Engineer: The target is the putative HNH nuclease YajD from Macrococcus: MSFFIGVIRVALYNQCAKTMCRELVEKPHKYCEKHRKDTTEREYNKNRYKYSKEYLAFYNSAIWRKKRNKIKRRDNYQCQRCKCNGIITVGTVVDHIIPTKVNWDKRLDDDNLQLLCQSCHNVKTREDEKKYKI

The starting binder is a nanobody, numbered sequentially along its chain: QVQLVESGGGLVRTGGSLRLSCAASGSILRYYNVKWYRQAPGLQREWIATIGLDGVTIYASSVEGRFTGSRENEETVYLYLNNLEPEDTAVYYCEVEHPHSGEDYWGQGTQVTVSS

The predicted pose of the binder on its target:
Amino acid sequence: MSFFIGVIRVALYNQCAKTMCRELVEKPHKYCEKHRKDTTEREYNKNRYKYSKEYLAFYNSAIWRKKRNKIKRRDNYQCQRCKCNGIITVGTVVDHIIPTKVNWDKRLDDDNLQLLCQSCHNVKTREDEKKYKI
Amino acid sequence: QVQLVESGGGLVRTGGSLRLSCAASGSILRYYNVKWYRQAPGLQREWIATIGLDGVTIYASSVEGRFTGSRENEETVYLYLNNLEPEDTAVYYCEVEHPHSGEDYWGQGTQVTVSS
Repeated sequence: MSFFIGVIRVALYNQCAKTMCRELVEKPHKYCEKHRKDTTEREYNKNRYKYSKEYLAFYNSAIWRKKRNKIKRRDNYQCQRCKCNGIITVGTVVDHIIPTKVNWDKRLDDDNLQLLCQSCHNVKTREDEKKYKI
Repeated sequence: QVQLVESGGGLVRTGGSLRLSCAASGSILRYYNVKWYRQAPGLQREWIATIGLDGVTIYASSVEGRFTGSRENEETVYLYLNNLEPEDTAVYYCEVEHPHSGEDYWGQGTQVTVSS
């Protein structure tokens, strides 16, 4: 669920769903802060925000940058899925075999990393969404 | 091919504010993290902020609380500079970087000058 949502100032607000409330809230929220008392929705938003900062910090880190370069060299700059099918394709994306959202502890494990071309990465991403319901 | 254009720099007094923008051609901002850096004369370039794909932002401690980054649409990102001090004088750069590939592009920079 952590993808970019383009925010145009005017077009991206809901009215608070509490009866008689006129407050505007940014999508996808249904309730303003005063009426956001659903513990499940509140807990979800807090965790999503914290998780997004951790993910951003990881991908912004020097340790990830070094690992990414190491995996590109390990895989000889070739897409590993194409290689298994006998096709030589330049790999560009370092992919987590088990997604970081599924198992954060494996984010730096060499055995959980593979180099893919963009096309194979897109396919694998859709497979992961179905497999892990993410 | 891909072009990044920073703008919004200028001369401002201590305590003043500026809004920098980073405009990108195509849809690159949709898929790339946006990073802001600055470089004062004679110093190494300093990372100051990263704006993630979902709009979550992280800051260097030197600017946290004073600077705010935001994604305004799929072509433009802003960095709001508040409570500026002479030490903030630098050329400010945006970089876009793909988090999984490391592919990146840089703008030409915009000058910010803060007078006492």

Analyst: All structures and outcomes here are computed predictions about the binding interface, not measurements.

Engineer: The binder's Val56, in CDR2, rests against the target's Tyr49, Ser52 and Lys53. What does V56A do to affinity?

Analyst: It raises predicted affinity, so this candidate becomes the parent sequence for further swaps. Ala56 keeps only the contact with target Ser52. A smaller side chain may let the loop settle more comfortably against the helix.

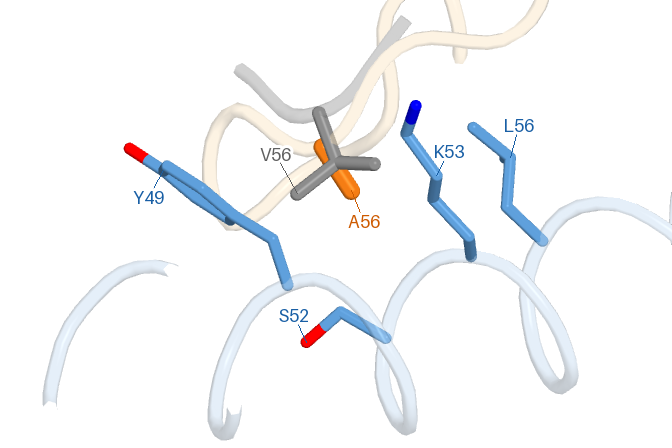
V56A, with the old side chain gray, the new one orange, and target Tyr49, Ser52, Lys53 and Leu56 blue. Here and below, any dashes link polar atoms that lie close in one sampled model; a bond that most other predictions lack is treated as absent in the text.

Engineer: Binder Asn33 in CDR1 grazes target Leu56. In CDR3, Ser101 touches target Val93 and hydrogen-bonds through its backbone to Lys72. Is N33F/S101T an improvement?

Analyst: Yes, a predicted improvement, and both swaps carry forward. Phe33 meets target Leu56 and Tyr59, Thr101 adds target Thr92, and binder Lys35 gains a hydrogen bond to target Asn60. Fuller packing probably helps, though neither swap can be credited alone.

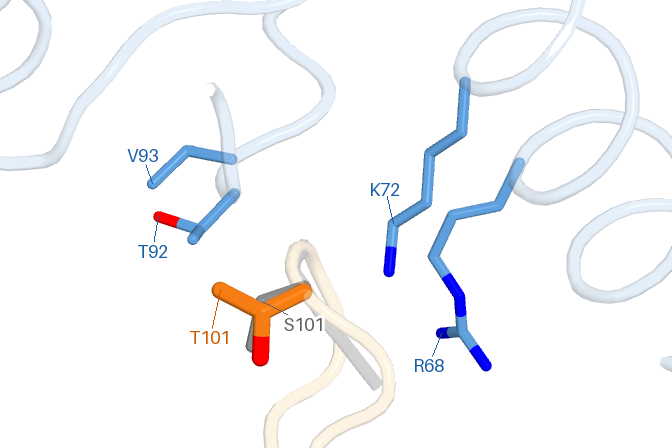
S101T beside target Arg68, Lys72, Thr92 and Val93.

Engineer: Asp54 in CDR2 hydrogen-bonds to target Ser52. Pro99 in CDR3 lies against target Tyr59, its backbone bonding to Trp64 and Arg68. Does D54N/P99T lose affinity?

Analyst: Yes, the predicted loss is large, and no reliable binding arrangement emerges. Proline's rigidity may shape the loop for those backbone bonds, but D54N could also contribute.

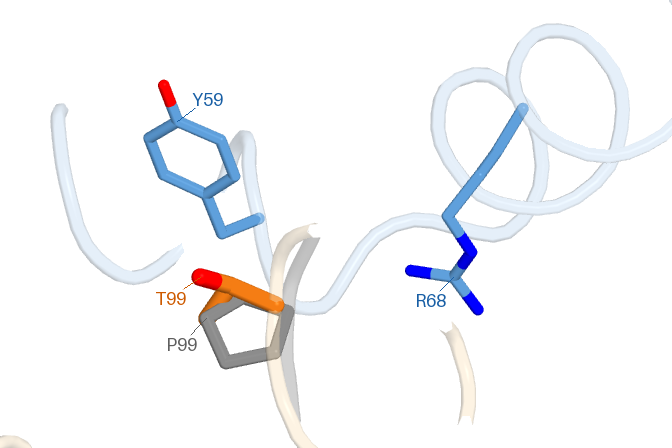
P99T beside target Tyr59 and Arg68.

Engineer: Is D54N/T101L bad news? It changes the binder's partner for target Ser52 along with Thr101, which contacts target Lys72, Thr92 and Val93.

Analyst: Yes, very bad news for predicted binding. Both new residues keep the old contacts, and binder His100 gains packing with target Val93, but the binder shifts position. The contacts don't explain the drop.

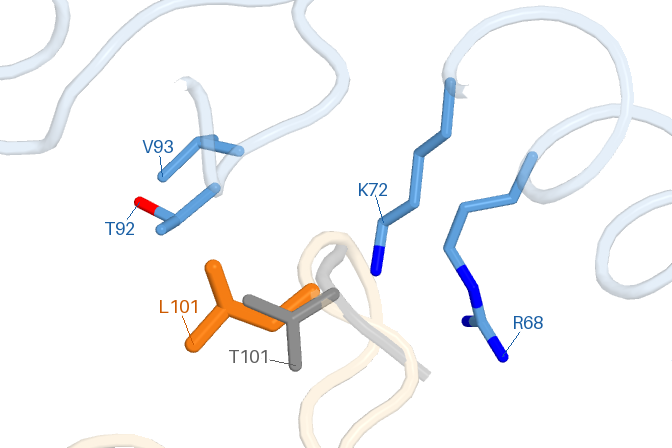
T101L among target Arg68, Lys72, Thr92 and Val93.

Engineer: Gly52 in CDR2 only brushes target Leu56. Should G52L be avoided?

Analyst: Yes, predicted binding drops sharply. Leu52 presses against target Leu56 and Asn60, and binder Glu97 gains a salt bridge to target Arg65. However, binder Thr50 loses its hold on Asn60, and binder Phe33 loses Leu56. The added bulk seems to displace useful neighbors.

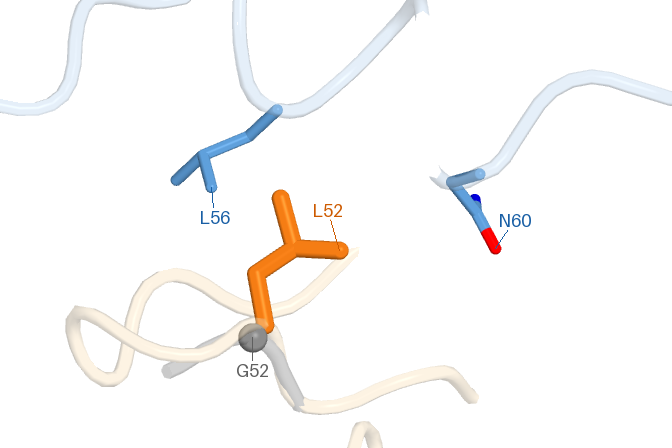
G52L near target Leu56 and Asn60, with the old binder overlaid on the new pose.

Engineer: Binder Thr101 sits against target Thr92 and Val93 and bonds to Lys72, while its neighbor Gly102 skims target Arg68. Does T101D/G102S strengthen or weaken the complex?

Analyst: It greatly weakens the modelled complex. Asp101 forms a salt bridge with target Lys30 and moves its backbone bond to Arg68, Ser102 bonds to target Lys72, and binder Glu97 pairs with target Arg65. The binder also shifts, so these polar contacts may come at the cost of overall fit.

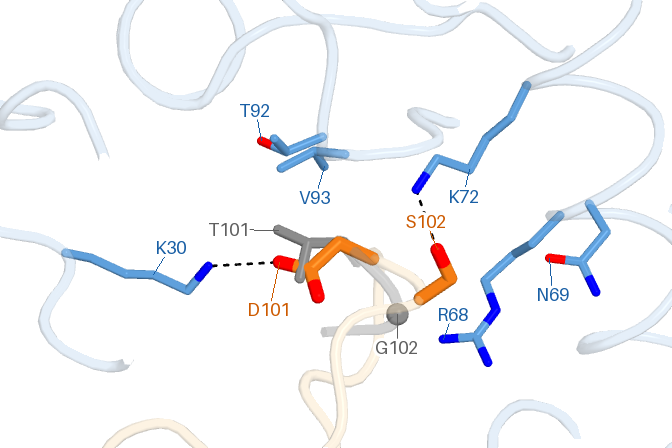
T101D/G102S near target Lys30, Arg68, Lys72, Thr92 and Val93, with the old binder overlaid on the new pose.

Engineer: Binder Phe33 leans on target Leu56 and Tyr59. What does F33I do to affinity?

Analyst: It leaves predicted affinity about the same, and the parent sequence stays. Ile33 hardly reaches either residue, and binder Lys35 loses its bond to target Asn60. That suggests both the aromatic ring and that bond are dispensable.

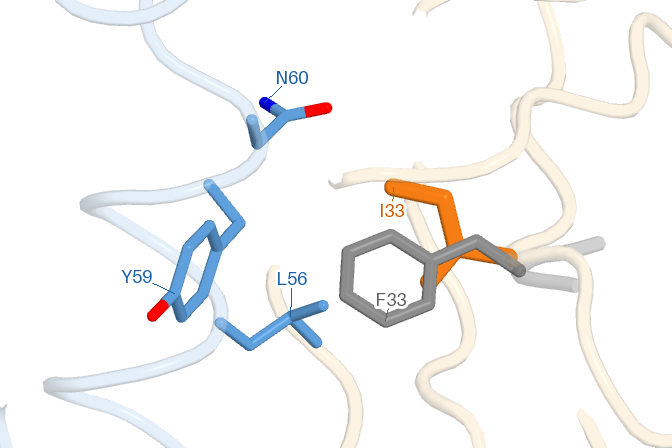
F33I beside target Leu56, Tyr59 and Asn60.

Engineer: F33L/D104S replaces that same ring, plus Asp104 in CDR3, which has no lasting target contact. Does it improve on the parent sequence?

Analyst: Yes, it is predicted to, and both swaps are kept. Leu33 holds target Tyr59 but not Leu56, the Lys35 bond to target Asn60 disappears, and Ser104 makes no steady contact either. The contacts don't account for the gain, which could come from either swap.

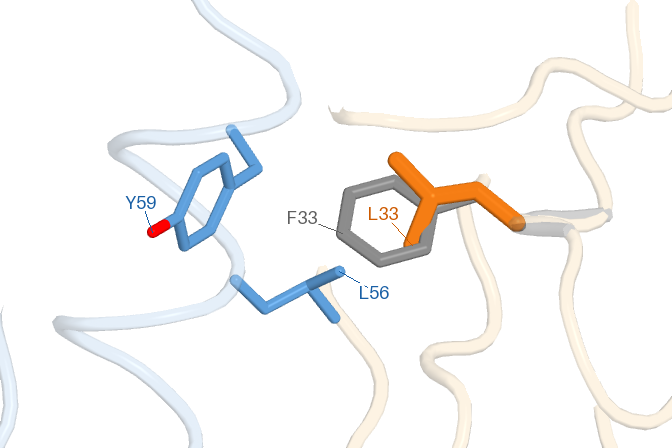
F33L near target Leu56 and Tyr59, with the old binder overlaid on the new pose.

Engineer: Thr50 in CDR2 nestles against target Leu56 and Asn60, hydrogen-bonding to the latter. Binder Gly102 grazes target Arg68. Does T50D/G102S lose affinity?

Analyst: Yes, predicted affinity falls steeply, and the binder cannot be placed with confidence. Burying a charge beside Leu56 is plausibly costly, though G102S may share the blame.

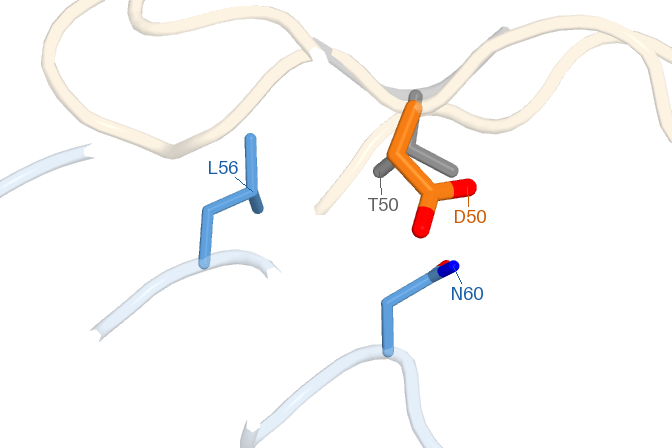
T50D near target Leu56 and Asn60, with the candidate overlaid on the earlier pose.

Engineer: Glu97 in CDR3 forms a salt bridge with target Arg68, and binder Thr101 contacts target Lys72, Thr92 and Val93. Is E97D/T101S bad news?

Analyst: Yes, binding is expected to weaken. Asp97 scarcely reaches Arg68 and Ser101 loses Thr92, although binder Leu33 picks up target Leu56. Each swap removes just one carbon, so reach appears to matter even when the chemistry is preserved.

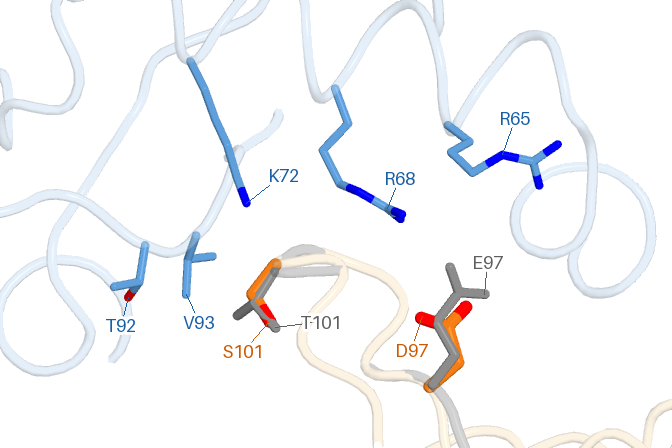
E97D/T101S among target Arg65, Arg68, Lys72, Thr92 and Val93.

Engineer: His100 in CDR3 rests on target Tyr59 and hydrogen-bonds to the Val94 backbone through both its backbone and side chain. Binder Thr101 covers target Thr92 and Val93. Should H100E/T101L be avoided?

Analyst: Yes, computed binding is far poorer, with no dependable pose. Glutamate probably cannot replace the histidine ring against Tyr59 or as a hydrogen-bond donor. Still, both candidates carrying T101L fare badly, so the cause is uncertain.

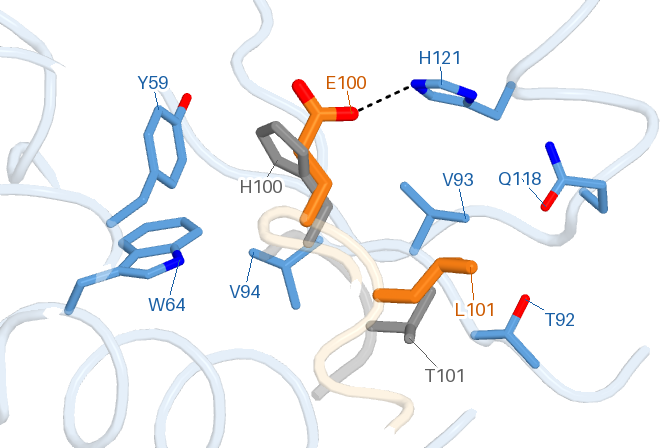
H100E/T101L among target Tyr59, Trp64, Thr92, Val93 and Val94.

Engineer: Ile58 in CDR2 fits against target Leu56, Ala57 and Asn60, and binder Glu97 pairs with target Arg68. Does I58L/E97L strengthen or weaken the complex?

Analyst: It weakens it in the prediction. Leu58 keeps the same partners, while Leu97 gives up the salt bridge, the likelier cause. It isn't enough that binder Leu33 gains target Leu56, or that binder Lys35 bonds to target Asn60 and escapes the like charge of Arg65.

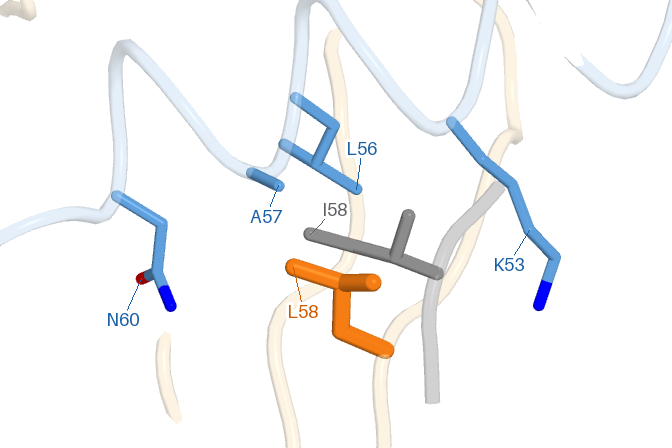
I58L beside target Lys53, Leu56, Ala57 and Asn60.

Engineer: Binder Ala56 touches only target Ser52. What does A56Y do to affinity?

Analyst: It reduces predicted affinity. Tyr56 spreads across target Ser52, Lys53 and Leu56, but the binder moves. With alanine beating both valine and tyrosine, this spot seems to suit a small side chain.

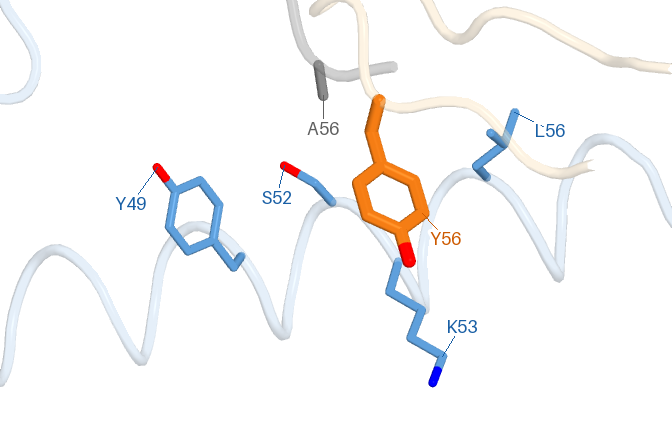
A56Y beside target Tyr49, Ser52, Lys53 and Leu56.

Engineer: Binder Gly102 makes only glancing contact with target Arg68. Is G102S alone an improvement?

Analyst: No, a predicted step backward, even though Ser102 hydrogen-bonds to Arg68 and binder Lys35 to target Asn60. Glycine may permit a backbone shape that a side chain strains.

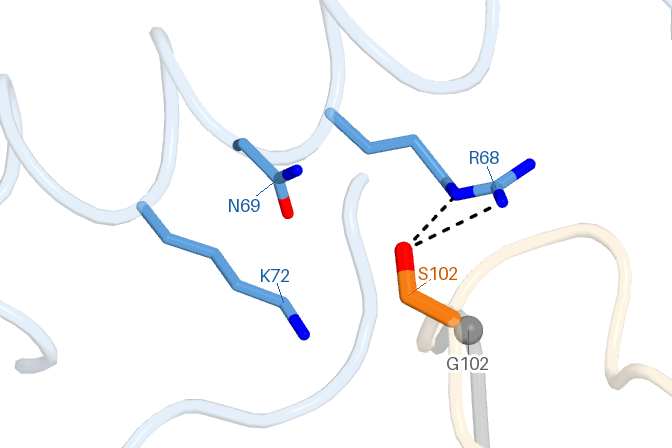
G102S beside target Arg68, Asn69 and Lys72.

Engineer: Binder Gly52 skims target Leu56, and binder His100 engages target Tyr59 and Val94. Does G52E/H100F lose affinity?

Analyst: Yes, a large loss is predicted, and the placement is unreliable. Glutamate may crowd position 52 as leucine seems to, while phenylalanine cannot make histidine's side-chain hydrogen bond. Either could be responsible.

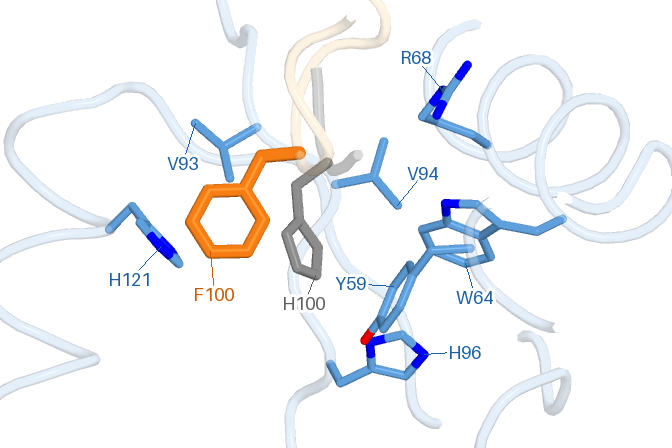
H100F near target Tyr59, Trp64, Val93, Val94 and His96, with the candidate overlaid on the earlier pose.

Engineer: Binder Ile58 lies across target Leu56, Ala57 and Asn60, while binder Gly102 brushes target Arg68. Is I58D/G102V bad news?

Analyst: Yes, predicted binding is much worse, with no trustworthy pose. Aspartate would put a charge on a largely nonpolar patch, and valine may restrict CDR3, but their effects can't be separated.

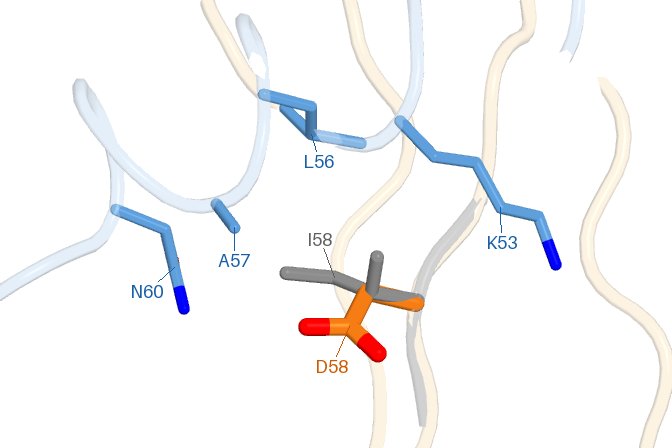
I58D near target Lys53, Leu56, Ala57 and Asn60, with the candidate overlaid on the earlier pose.

Engineer: Binder Pro99 and His100 both touch target Tyr59, and between them bond to Trp64, Arg68 and Val94. Does P99F/H100N strengthen or weaken the complex?

Analyst: It severely weakens the predicted complex, leaving no clear binding geometry. Replacing both residues probably disturbs the loop shape that aligns those hydrogen bonds.

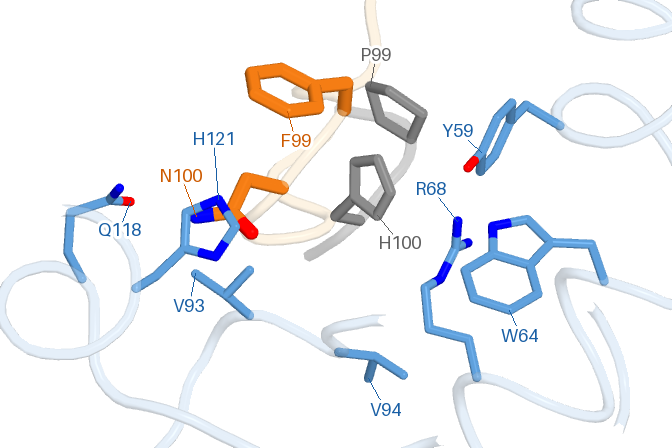
P99F/H100N near target Tyr59, Trp64, Arg68 and Val94, with the candidate overlaid on the earlier pose.

Engineer: Which design comes out best overall?

Analyst: The one carrying N33L/V56A/S101T/D104S, which has a confidently modelled interface and is predicted to bind far better than the start: QVQLVESGGGLVRTGGSLRLSCAASGSILRYYLVKWYRQAPGLQREWIATIGLDGATIYASSVEGRFTGSRENEETVYLYLNNLEPEDTAVYYCEVEHPHTGESYWGQGTQVTVSS

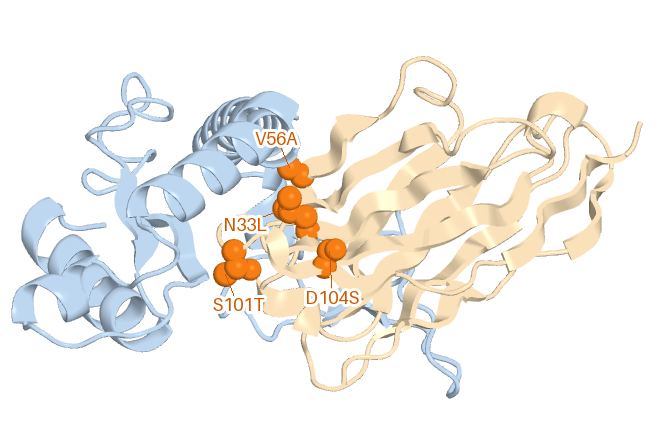
The whole final complex, with the target pale blue, the binder pale orange, and side chains that differ from the start as orange spheres.

Engineer: What does this target want from a binder?

Analyst: In CDR3, the predictions favor Glu97, long and acidic enough to pair with target Arg68, and Pro99 and His100 against target Tyr59, with hydrogen bonds to Trp64, Arg68 and Val94. Binder Thr101 suits the target strand at Thr92 and Val93 while its backbone bonds to Lys72, and position 102 does best as glycine.

Along the target helix, they favor binder Thr50 bonding to target Asn60, Asp54 bonding to target Ser52, the Thr57 backbone bonding to target Lys53, and nonpolar Ile58 over target Leu56 and Ala57. Binder positions 52 and 56 do best small, as glycine and alanine, while 33 accepts several hydrophobic side chains near target Tyr59.

Single swaps argue against bulk at binder positions 52 and 56 and against serine at 102, even when they add contacts. Paired swaps argue, less specifically, against acidic residues at 50, 58 or 101, leucine at 101, and replacing Asp54, Glu97, Pro99 or His100.